# Fitting a nanobody loop to the ribonuclease P protein

The site on the ribonuclease P protein component from Alphaproteobacteria poses a mixed chemical problem. A strand offers backbone hydrogen bonds, while the neighbouring helical surface sets nonpolar side chains among arginines, so a binder meets oily patches and positive charge side by side. All structures and binding effects described here are computed, and none has been measured.

Target sequence: MPQRADFLRLQASGRKQVTPGFILQVAARPSDIPAGRQPRVGFTVTKKIGNAVIRNRVRRRLRSLAREILVPSARIDLDYVLIGRHDAVRRDYASMADDLRRALHRLKVQEPAGAT

Starting nanobody: QVQLQESGGGLVQPGGSLRLSCTASESISLGYRTGWYRQISGKERELVARIRPDGGRTDYSDSVKGRFTITRDNTKNTVYLQMNSLKRGDTAVYYCNAITDSPDFFILIWGQGTQVTVSS

Predicted structure:
């Protein structure tokens, strides 16, 4: 199970992209962890976003984005975090998906297209 | 730690069928969404099919609906992809995937892949 310390390390990495609905943060996995073939995607939604109902809605929307956009392209040597922002409650899902694709591209943290 | 092993790939003629298998090294009956992705040469990896941990809900990409069927046998820790009416455009490396079903994080587990080639 990922630890809170792993997510704090991600926040400290400086590799991030801010979008209206979320912040994408990315960090390399520590070299002393042998499970480099298991990238992790975390979700953080703080209490300043809203009450529990609103936070759960944001979390569900971020999880859906990750399943659709991140899972196919996540690199095995990286960890990712999506940090919710208030706009994720209502922002058009297709716009959030485009935001995530663009953020991944700008950070150059996607698995490359198939070799050969 | 969970490991996934794919099998069943190979060479097949257009219109033919193959069944891919993905066996997990540990029980995946609880908390894992499982599925198949493929990577066509020169393209990004794309979803083919996925199935919820309870086996009830399945999703398919539009390109395979009606031709491919994903099933799950929790007693064997195995997920299957039955591929019928294969086309040349289905040629790809097929990857088995498992994702923990946790609200706070995903752990992504990938198999090594198995080649499917549709050629006459």
């Amino acid at each position: 199970m990922p630890q809170r310390a792993d997510f704090l390390r991600l926040q400290a990495s400086g590799r991030k992209q801010v979008t209206p609905g979320f912040i994408l943060q990315v960090a390399a996995r520590p070299s002393d962890i042998p499970a480099g073939r298991q990238p992790r995607v975390g979700f953080t939604v703080t209490k300043k976003i809203g009450n529990a109902v609103i936070r759960n809605r944001v979390r569900r929307r971020l999880r859906s984005l990750a399943r659709e956009i991140l899972v196919p392209s996540a690199r095995i040597d990286l960890d990712y975090v999506l940090i919710g922002r208030h706009d994720a409650v209502r922002r058009d899902y297709a716009s959030m998906a485009d935001d995530l694709r663009r953020a991944l591209h700008r950070l150059k943290v996607q698995e490359p297209a198939g070799a050969t | 730690q969970v490991q996934l092993q794919e099998s069943g790939g190979g060479l097949v003629q257009p219109g033919g069928s193959l069944r891919l298998s993905c066996t997990a090294s540990e029980s995946i009956s609880l908390g894992y969404r499982t599925g198949w992705y493929r990577q066509i040469s020169g393209k990004e990896r794309e979803l083919v099919a996925r199935i919820r941990p309870d086996g009830g809900r399945t999703d398919y990409s539009d390109s395979v609906k009606g031709r491919f069927t994903i099933t799950r046998d929790n007693t064997k820790n195995t997920v299957y992809l039955q591929m019928n009416s294969l086309k040349r455009g289905d040629t790809a490396v097929y990857y088995c995937n498992a994702i923990t079903d946790s609200p706070d994080f995903f752990i992504l587990i990938w198999g090594q892949g198995t080649q499917v080639t549709v050629s006459s």

Numbering runs sequentially along each chain, without an antibody numbering scheme. The nanobody's CDR3 loop lies along the strand, with binder D104, F106 and L108 forming backbone hydrogen bonds to target F43, V41 and P39, respectively. Each mutant is made from, and compared with, the best design so far, called the incumbent.

## L108H

Binder L108 rests its side chain against target P39 and V71. With histidine in its place, the mutant is predicted to bind far more weakly than the incumbent. No reliable bound arrangement emerges, but a polar ring is plausibly a poor match for this nonpolar patch.

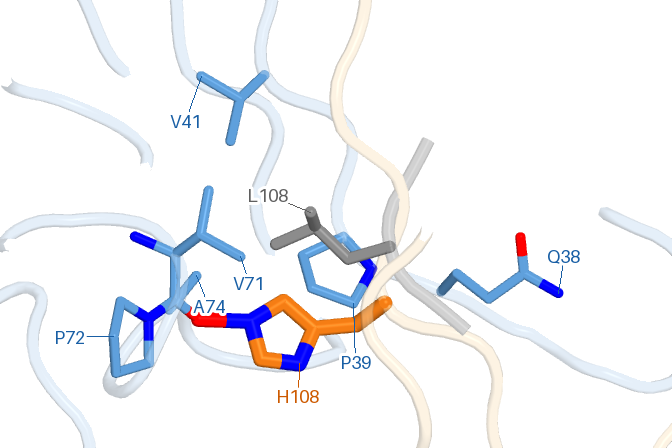
L108H near target P39 and V71, with the old side chain gray, the new one orange and target residues blue. Dashes in these pictures mark polar contacts in a single prediction; only those that persist from model to model count as bonds in the text.

## F105L

Leucine replaces CDR3 residue F105, which touches target M1 and P2. The mutant should bind more tightly than the incumbent, and takes its place. Leucine touches the same residues, so the contacts do not explain the gain, though a smaller side chain may fit more easily beside the target's N-terminus.

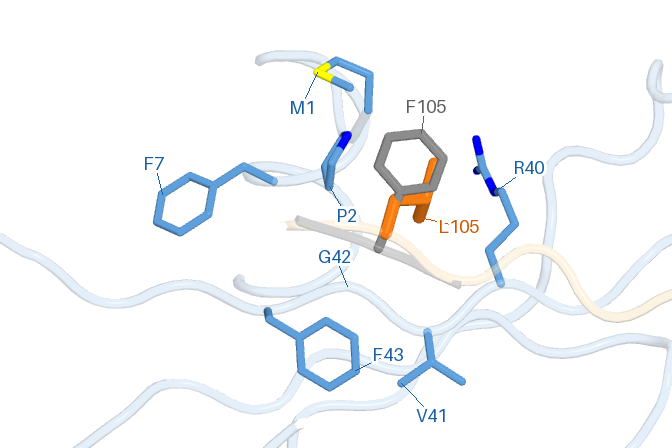
F105L beside target M1, P2 and R40 to F43.

## F106W

Binder F106, lodged among target F43, R63, A66 and R67, becomes tryptophan. Computationally, this mutant binds comparably to the incumbent, which stays. The larger ring also reaches target V71, but binder D101 and S102 lose their polar bonds to target R63. Gain and loss may cancel.

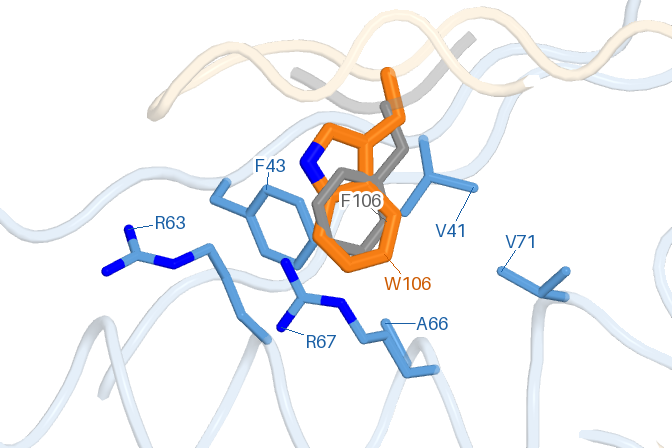
F106W among target F43, R63, A66, R67 and V71.

## L108F

Phenylalanine replaces binder L108 against target P39 and V71. The mutation is likely detrimental to binding relative to the incumbent, and is dropped. The ring keeps those contacts and adds target V41, L70 and A74, so it touches more, yet may be too bulky or rigid to sit comfortably.

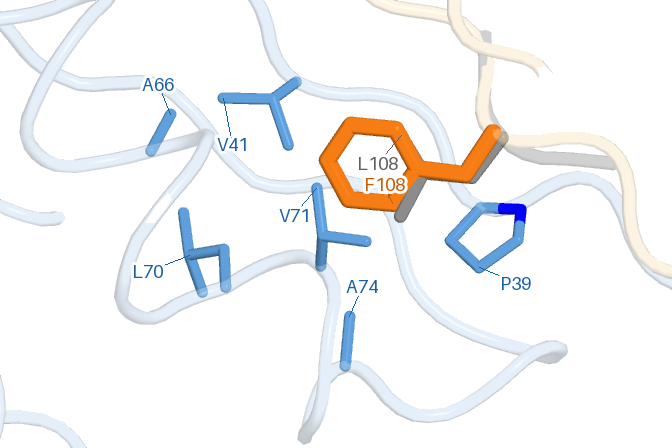
L108F with target P39, V41, L70, V71 and A74.

## F106W and L108I

Tryptophan again replaces binder F106, between target F43 and the helix, while L108, on target P39 and V71, becomes isoleucine. The predicted effect on binding is essentially nothing, and the incumbent stands. Isoleucine reproduces leucine's contacts, and tryptophan again reaches target V71 as the bonds to target R63 disappear. The resemblance to F106W alone suggests that isoleucine is tolerated.

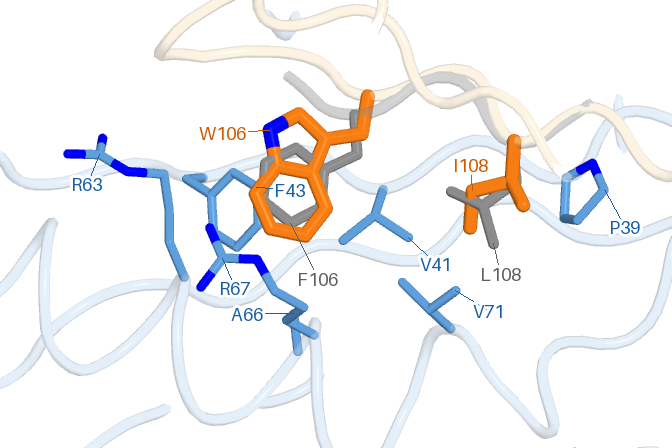
F106W and L108I with target P39, F43, R63, R67 and V71.

## I99V and L108I

CDR3 residue I99, which touches target V71, shortens to valine, and L108, on target P39 and V71, becomes isoleucine. Placed in the incumbent, the pair shifts predicted binding favorably, and both are kept. Each retains its partners, while binder W110 gains target P72 and binder L105 eases away from target M1. The loop may settle better around V71, though neither mutation is tested alone.

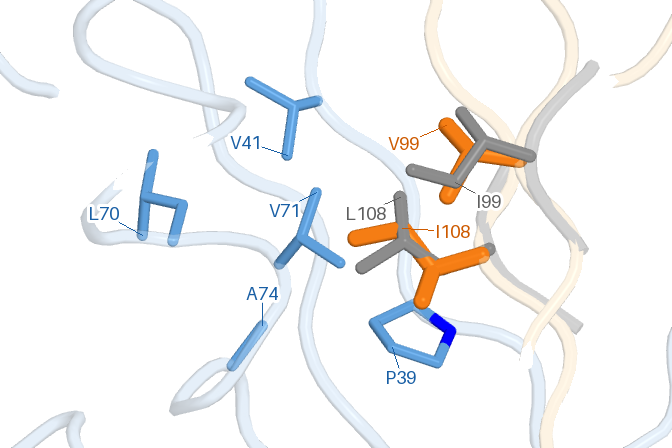
I99V and L108I near target P39, V41, L70 and V71.

## V99I and L105F

Two binder positions revert: V99, against target V71, and L105, which only grazes target M1 and the strand. The mutant is expected to bind more weakly than the incumbent and is set aside. Phenylalanine contacts target M1, P2, V41 and G42, and isoleucine still meets V71. However, binder D101 loses a salt bridge to target R67 and binder W110 leaves target P72, which may outweigh the added packing.

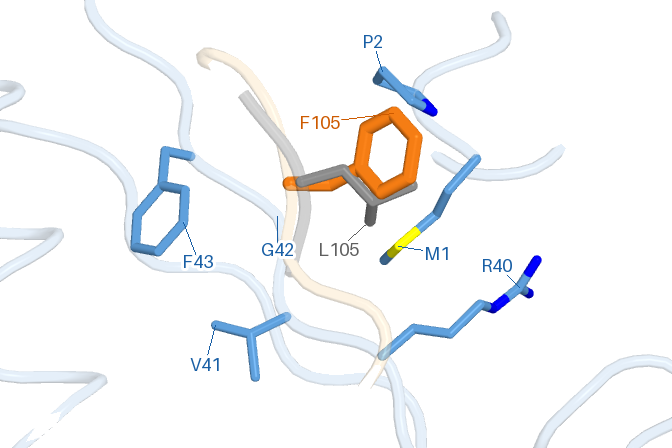
L105F beside target M1, P2, V41 and G42.

## L105T and F106D

Threonine replaces the lightly engaged binder L105, and aspartate replaces the F106 ring between target F43 and the helix. This mutant should bind much less tightly than the incumbent, and it cannot be placed on the target with confidence. Putting a charge where a ring was packed is a likely cause, although threonine may contribute.

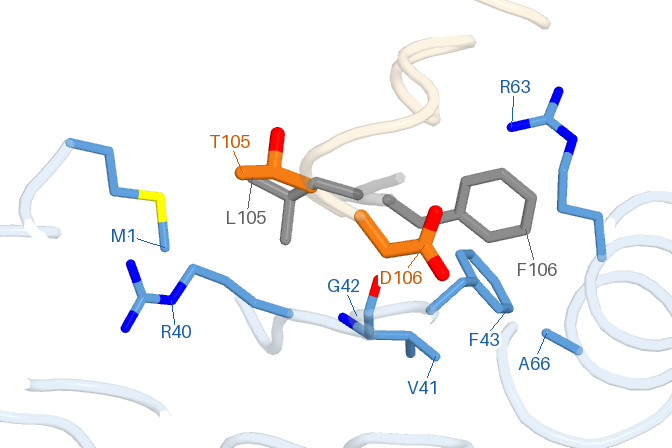
L105T and F106D laid onto the earlier design's pose, near target M1, F43, R63 and A66.

## R33L and L105N

Binder R33, in CDR1, lies against target R67 despite their like charges. It becomes leucine, while L105, skimming target M1, becomes asparagine. Computationally, the mutant compares very unfavorably with the incumbent. L33 still touches target R67, and N105 contacts target P2 and hydrogen bonds to the M1 backbone, while binder W110 loses target P72. These modest changes do not explain so large a loss.

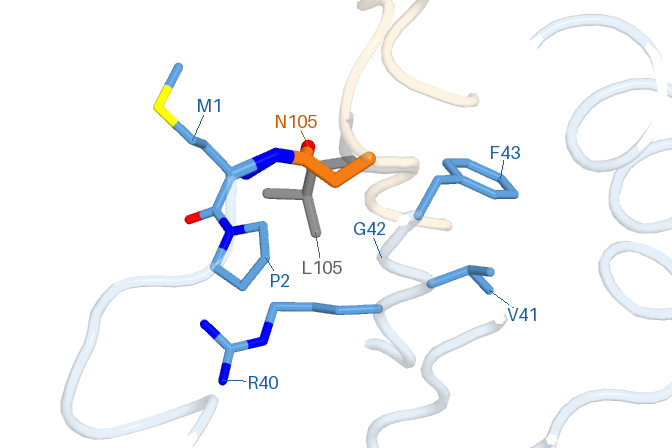
L105N near target M1, P2 and R40 to F43.

## P103G and F106D

CDR3 residue P103, in slight contact with target F43, R59 and R63, becomes glycine, and aspartate again replaces the packed F106 ring. The pair is likely highly detrimental to binding, so the incumbent remains. No dependable complex is obtained. Glycine may loosen the loop, but the mutation shared with the earlier, similar result is F106D.

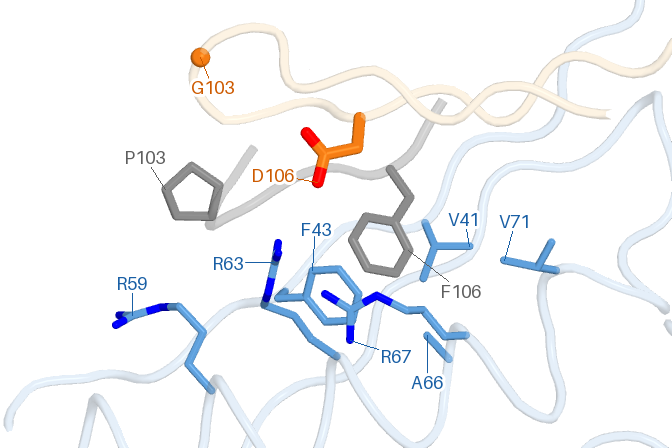
P103G and F106D laid onto the earlier design's pose, near target F43, R59, R63 and R67.

## D104E

Binder D104, whose backbone pairs with target F43, lengthens to glutamate. This does essentially nothing to modelled binding and is not retained. The hydrogen bond persists, as is reasonable for a main-chain interaction, and binder L105 regains contact with target M1.

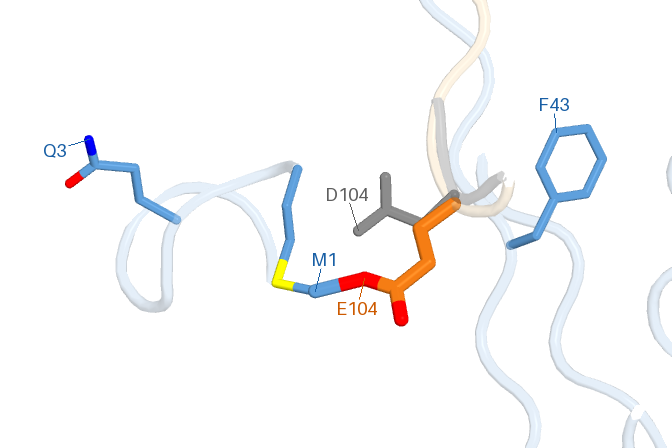
D104E with target M1, Q3 and F43.

## S102T

CDR3 residue S102, hydrogen bonded through its backbone to target R63, becomes threonine. The mutation leaves predicted binding where it was, and the incumbent is unchanged. The bond survives, and the extra methyl group appears to find no partner.

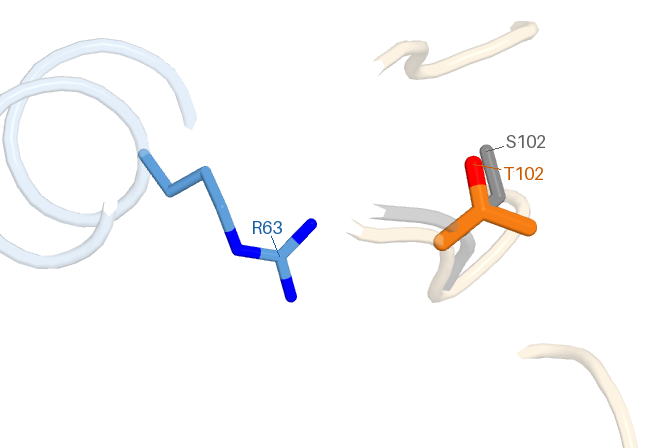
S102T beside target R63.

## T100D and D101E

In CDR3, T100, which has no steady target contact, becomes aspartate, and D101, salt bridged to target R63 and R67, becomes glutamate. The mutant is predicted to bind more tightly and becomes the incumbent. E101 keeps both bridges, and D100 still lacks a stable partner. Extra negative charge near the arginines or glutamate's longer reach could be responsible, but the two cannot be separated.

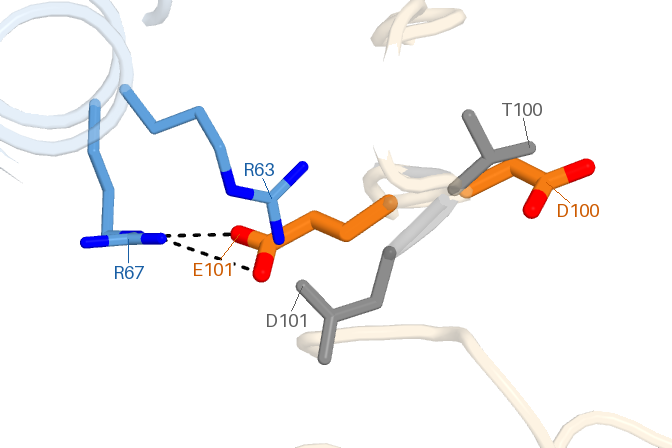
T100D and D101E with target R63 and R67.

## D104E and F106L

In the incumbent, binder D104 now also touches target M1 and forms a salt bridge with target R59. It becomes glutamate, while F106, spanning target F43 and the helix, becomes leucine. The mutant should bind less tightly than the incumbent. E104 keeps only its backbone bond, and L106 reaches target F43 but not R63, A66 or R67. Since D104E alone is neutral in the earlier background, the lost helix packing is the likelier cause.

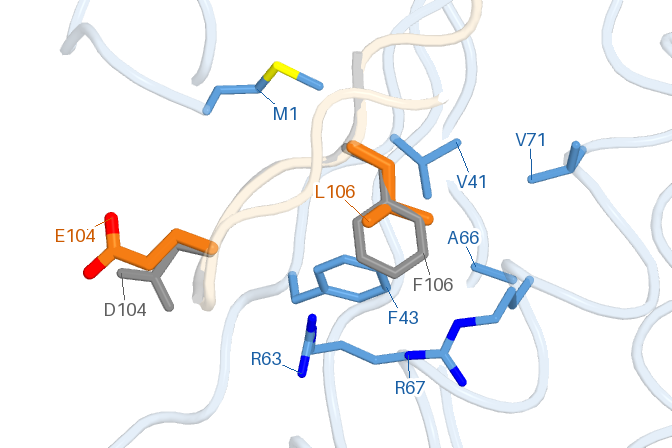
D104E and F106L with target M1, F43, R63, A66 and R67.

## D104G

Glycine removes the binder D104 side chain that meets target M1 and R59. Computationally, the mutant binds comparably to the incumbent and is not adopted. Only the backbone bond to target F43 remains, suggesting that this salt bridge adds little.

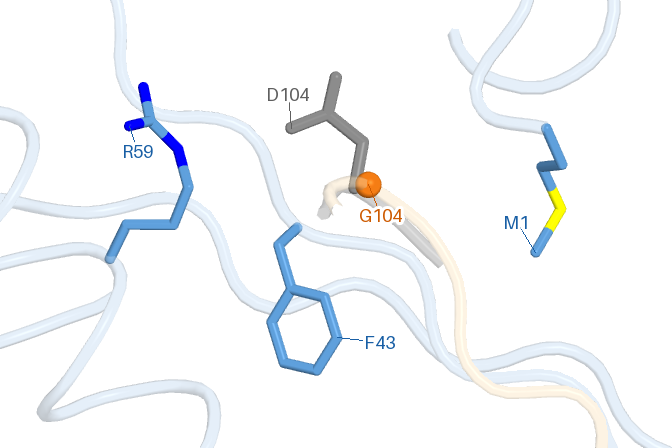
D104G near target M1, F43 and R59.

## F106I and I107D

Isoleucine replaces binder F106 between target F43 and the helix, and aspartate replaces its neighbour I107, which leans on target Q38. The pair is likely very detrimental to binding relative to the incumbent. I106 misses the helix, D107 scarcely meets the target, and binder R33, Y37 and R50 lose helix contacts too. Both mutations remove nonpolar surface, and either may unsettle the loop.

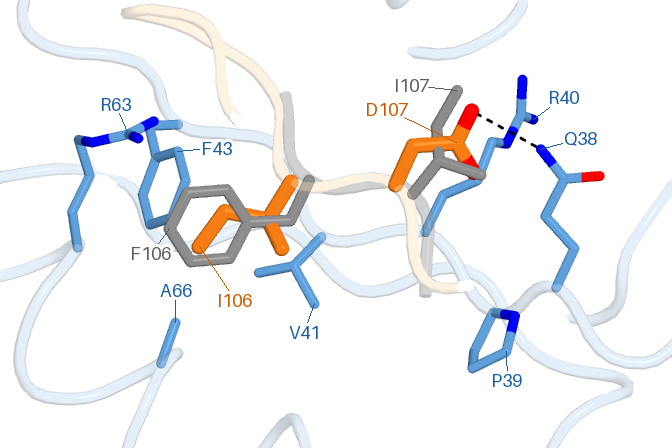
F106I and I107D with target Q38, R40, F43, R63 and A66.

## R33S and I108F

Binder R33, against target R67, becomes serine, and I108, on target P39 and V71, becomes phenylalanine. The expected effect is to reduce binding, so the incumbent stays. Serine makes no lasting contact. The ring again extends to target V41, L70 and A74, while binder Q1 and V2 lose their hydrogen bonds to target Q38. Crowding would fit the L108F result, though serine may share the cost.

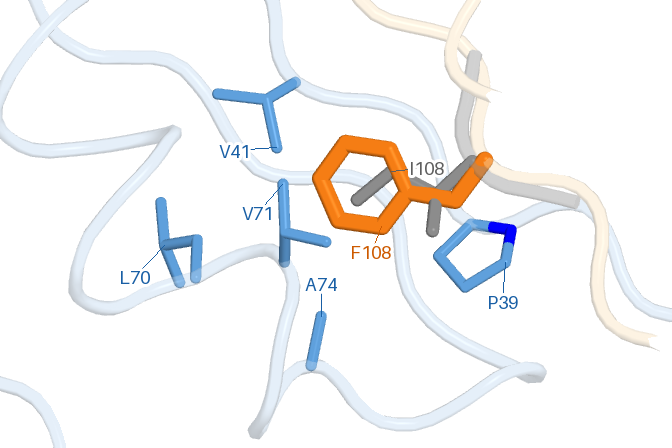
I108F among target P39, V41, L70, V71 and A74.

## R33W and F106I

Binder R33 and F106, both in contact with target R67, become tryptophan and isoleucine. Placed in the incumbent, they shift predicted binding very unfavorably. W33 finds no steady partner, and I106 holds the strand but misses the helix, as binder Y37 and R50 also lose helix contacts. A poorer fit against the helix probably contributes, but the blame cannot be divided.

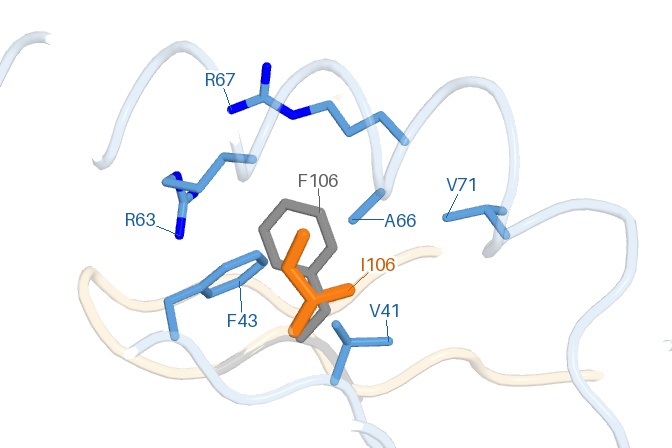
F106I with target V41, F43, R63, A66 and R67.

## D104N and L105M

Binder D104, salt bridged to target R59, becomes asparagine, and L105, brushing target M1 and the strand, becomes methionine. Mutant and incumbent are predicted to bind about equally, and the incumbent is kept. N104 hydrogen bonds to target R59, and M105 contacts target M1 and R40. The charge at 104 again seems dispensable, and a flexible nonpolar chain seems acceptable at 105.

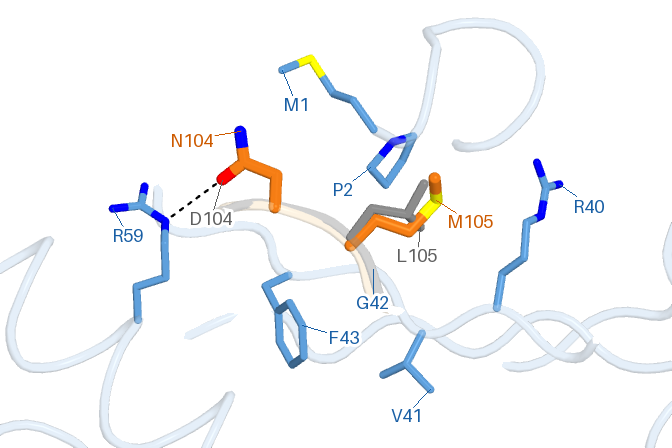
D104N and L105M with target M1, R40, F43 and R59.

## The resulting design and what the site asks for

The best design overall carries I99V, T100D, D101E, F105L and L108I, all in CDR3. It is predicted to bind far better than the starting nanobody, through a confidently modelled interface.

Final nanobody: QVQLQESGGGLVQPGGSLRLSCTASESISLGYRTGWYRQISGKERELVARIRPDGGRTDYSDSVKGRFTITRDNTKNTVYLQMNSLKRGDTAVYYCNAVDESPDLFIIIWGQGTQVTVSS

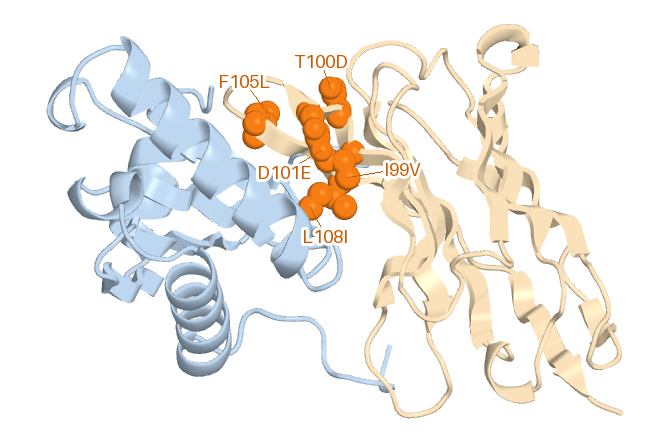
The final complex, with the target pale blue, the binder pale orange and side chains that differ from the start as orange spheres.

The predictions favor a CDR3 whose backbone at 104, 106 and 108 pairs with target F43, V41 and P39. Binder position 106 is best served by an aromatic ring, phenylalanine or tryptophan, spanning target F43 and the helix. Position 108 suits leucine or isoleucine, joining binder V99, Y37 and W110 around target V71. Leucine is preferred to phenylalanine at binder 105, and the acidic pair D100 and E101 is favored, with E101 engaging target R63 and R67. The side chain at binder 104 appears to matter little, and 102 accepts serine or threonine.

The predictions argue against histidine or phenylalanine at binder 108. Every mutant with an aliphatic or acidic residue at 106 also fares worse, as do those that replace binder R33, make 105 polar or make 107 acidic, although these changes appear only in pairs. Above all, they favor nonpolar side chains that fit their patch over larger ones that merely touch more of the target.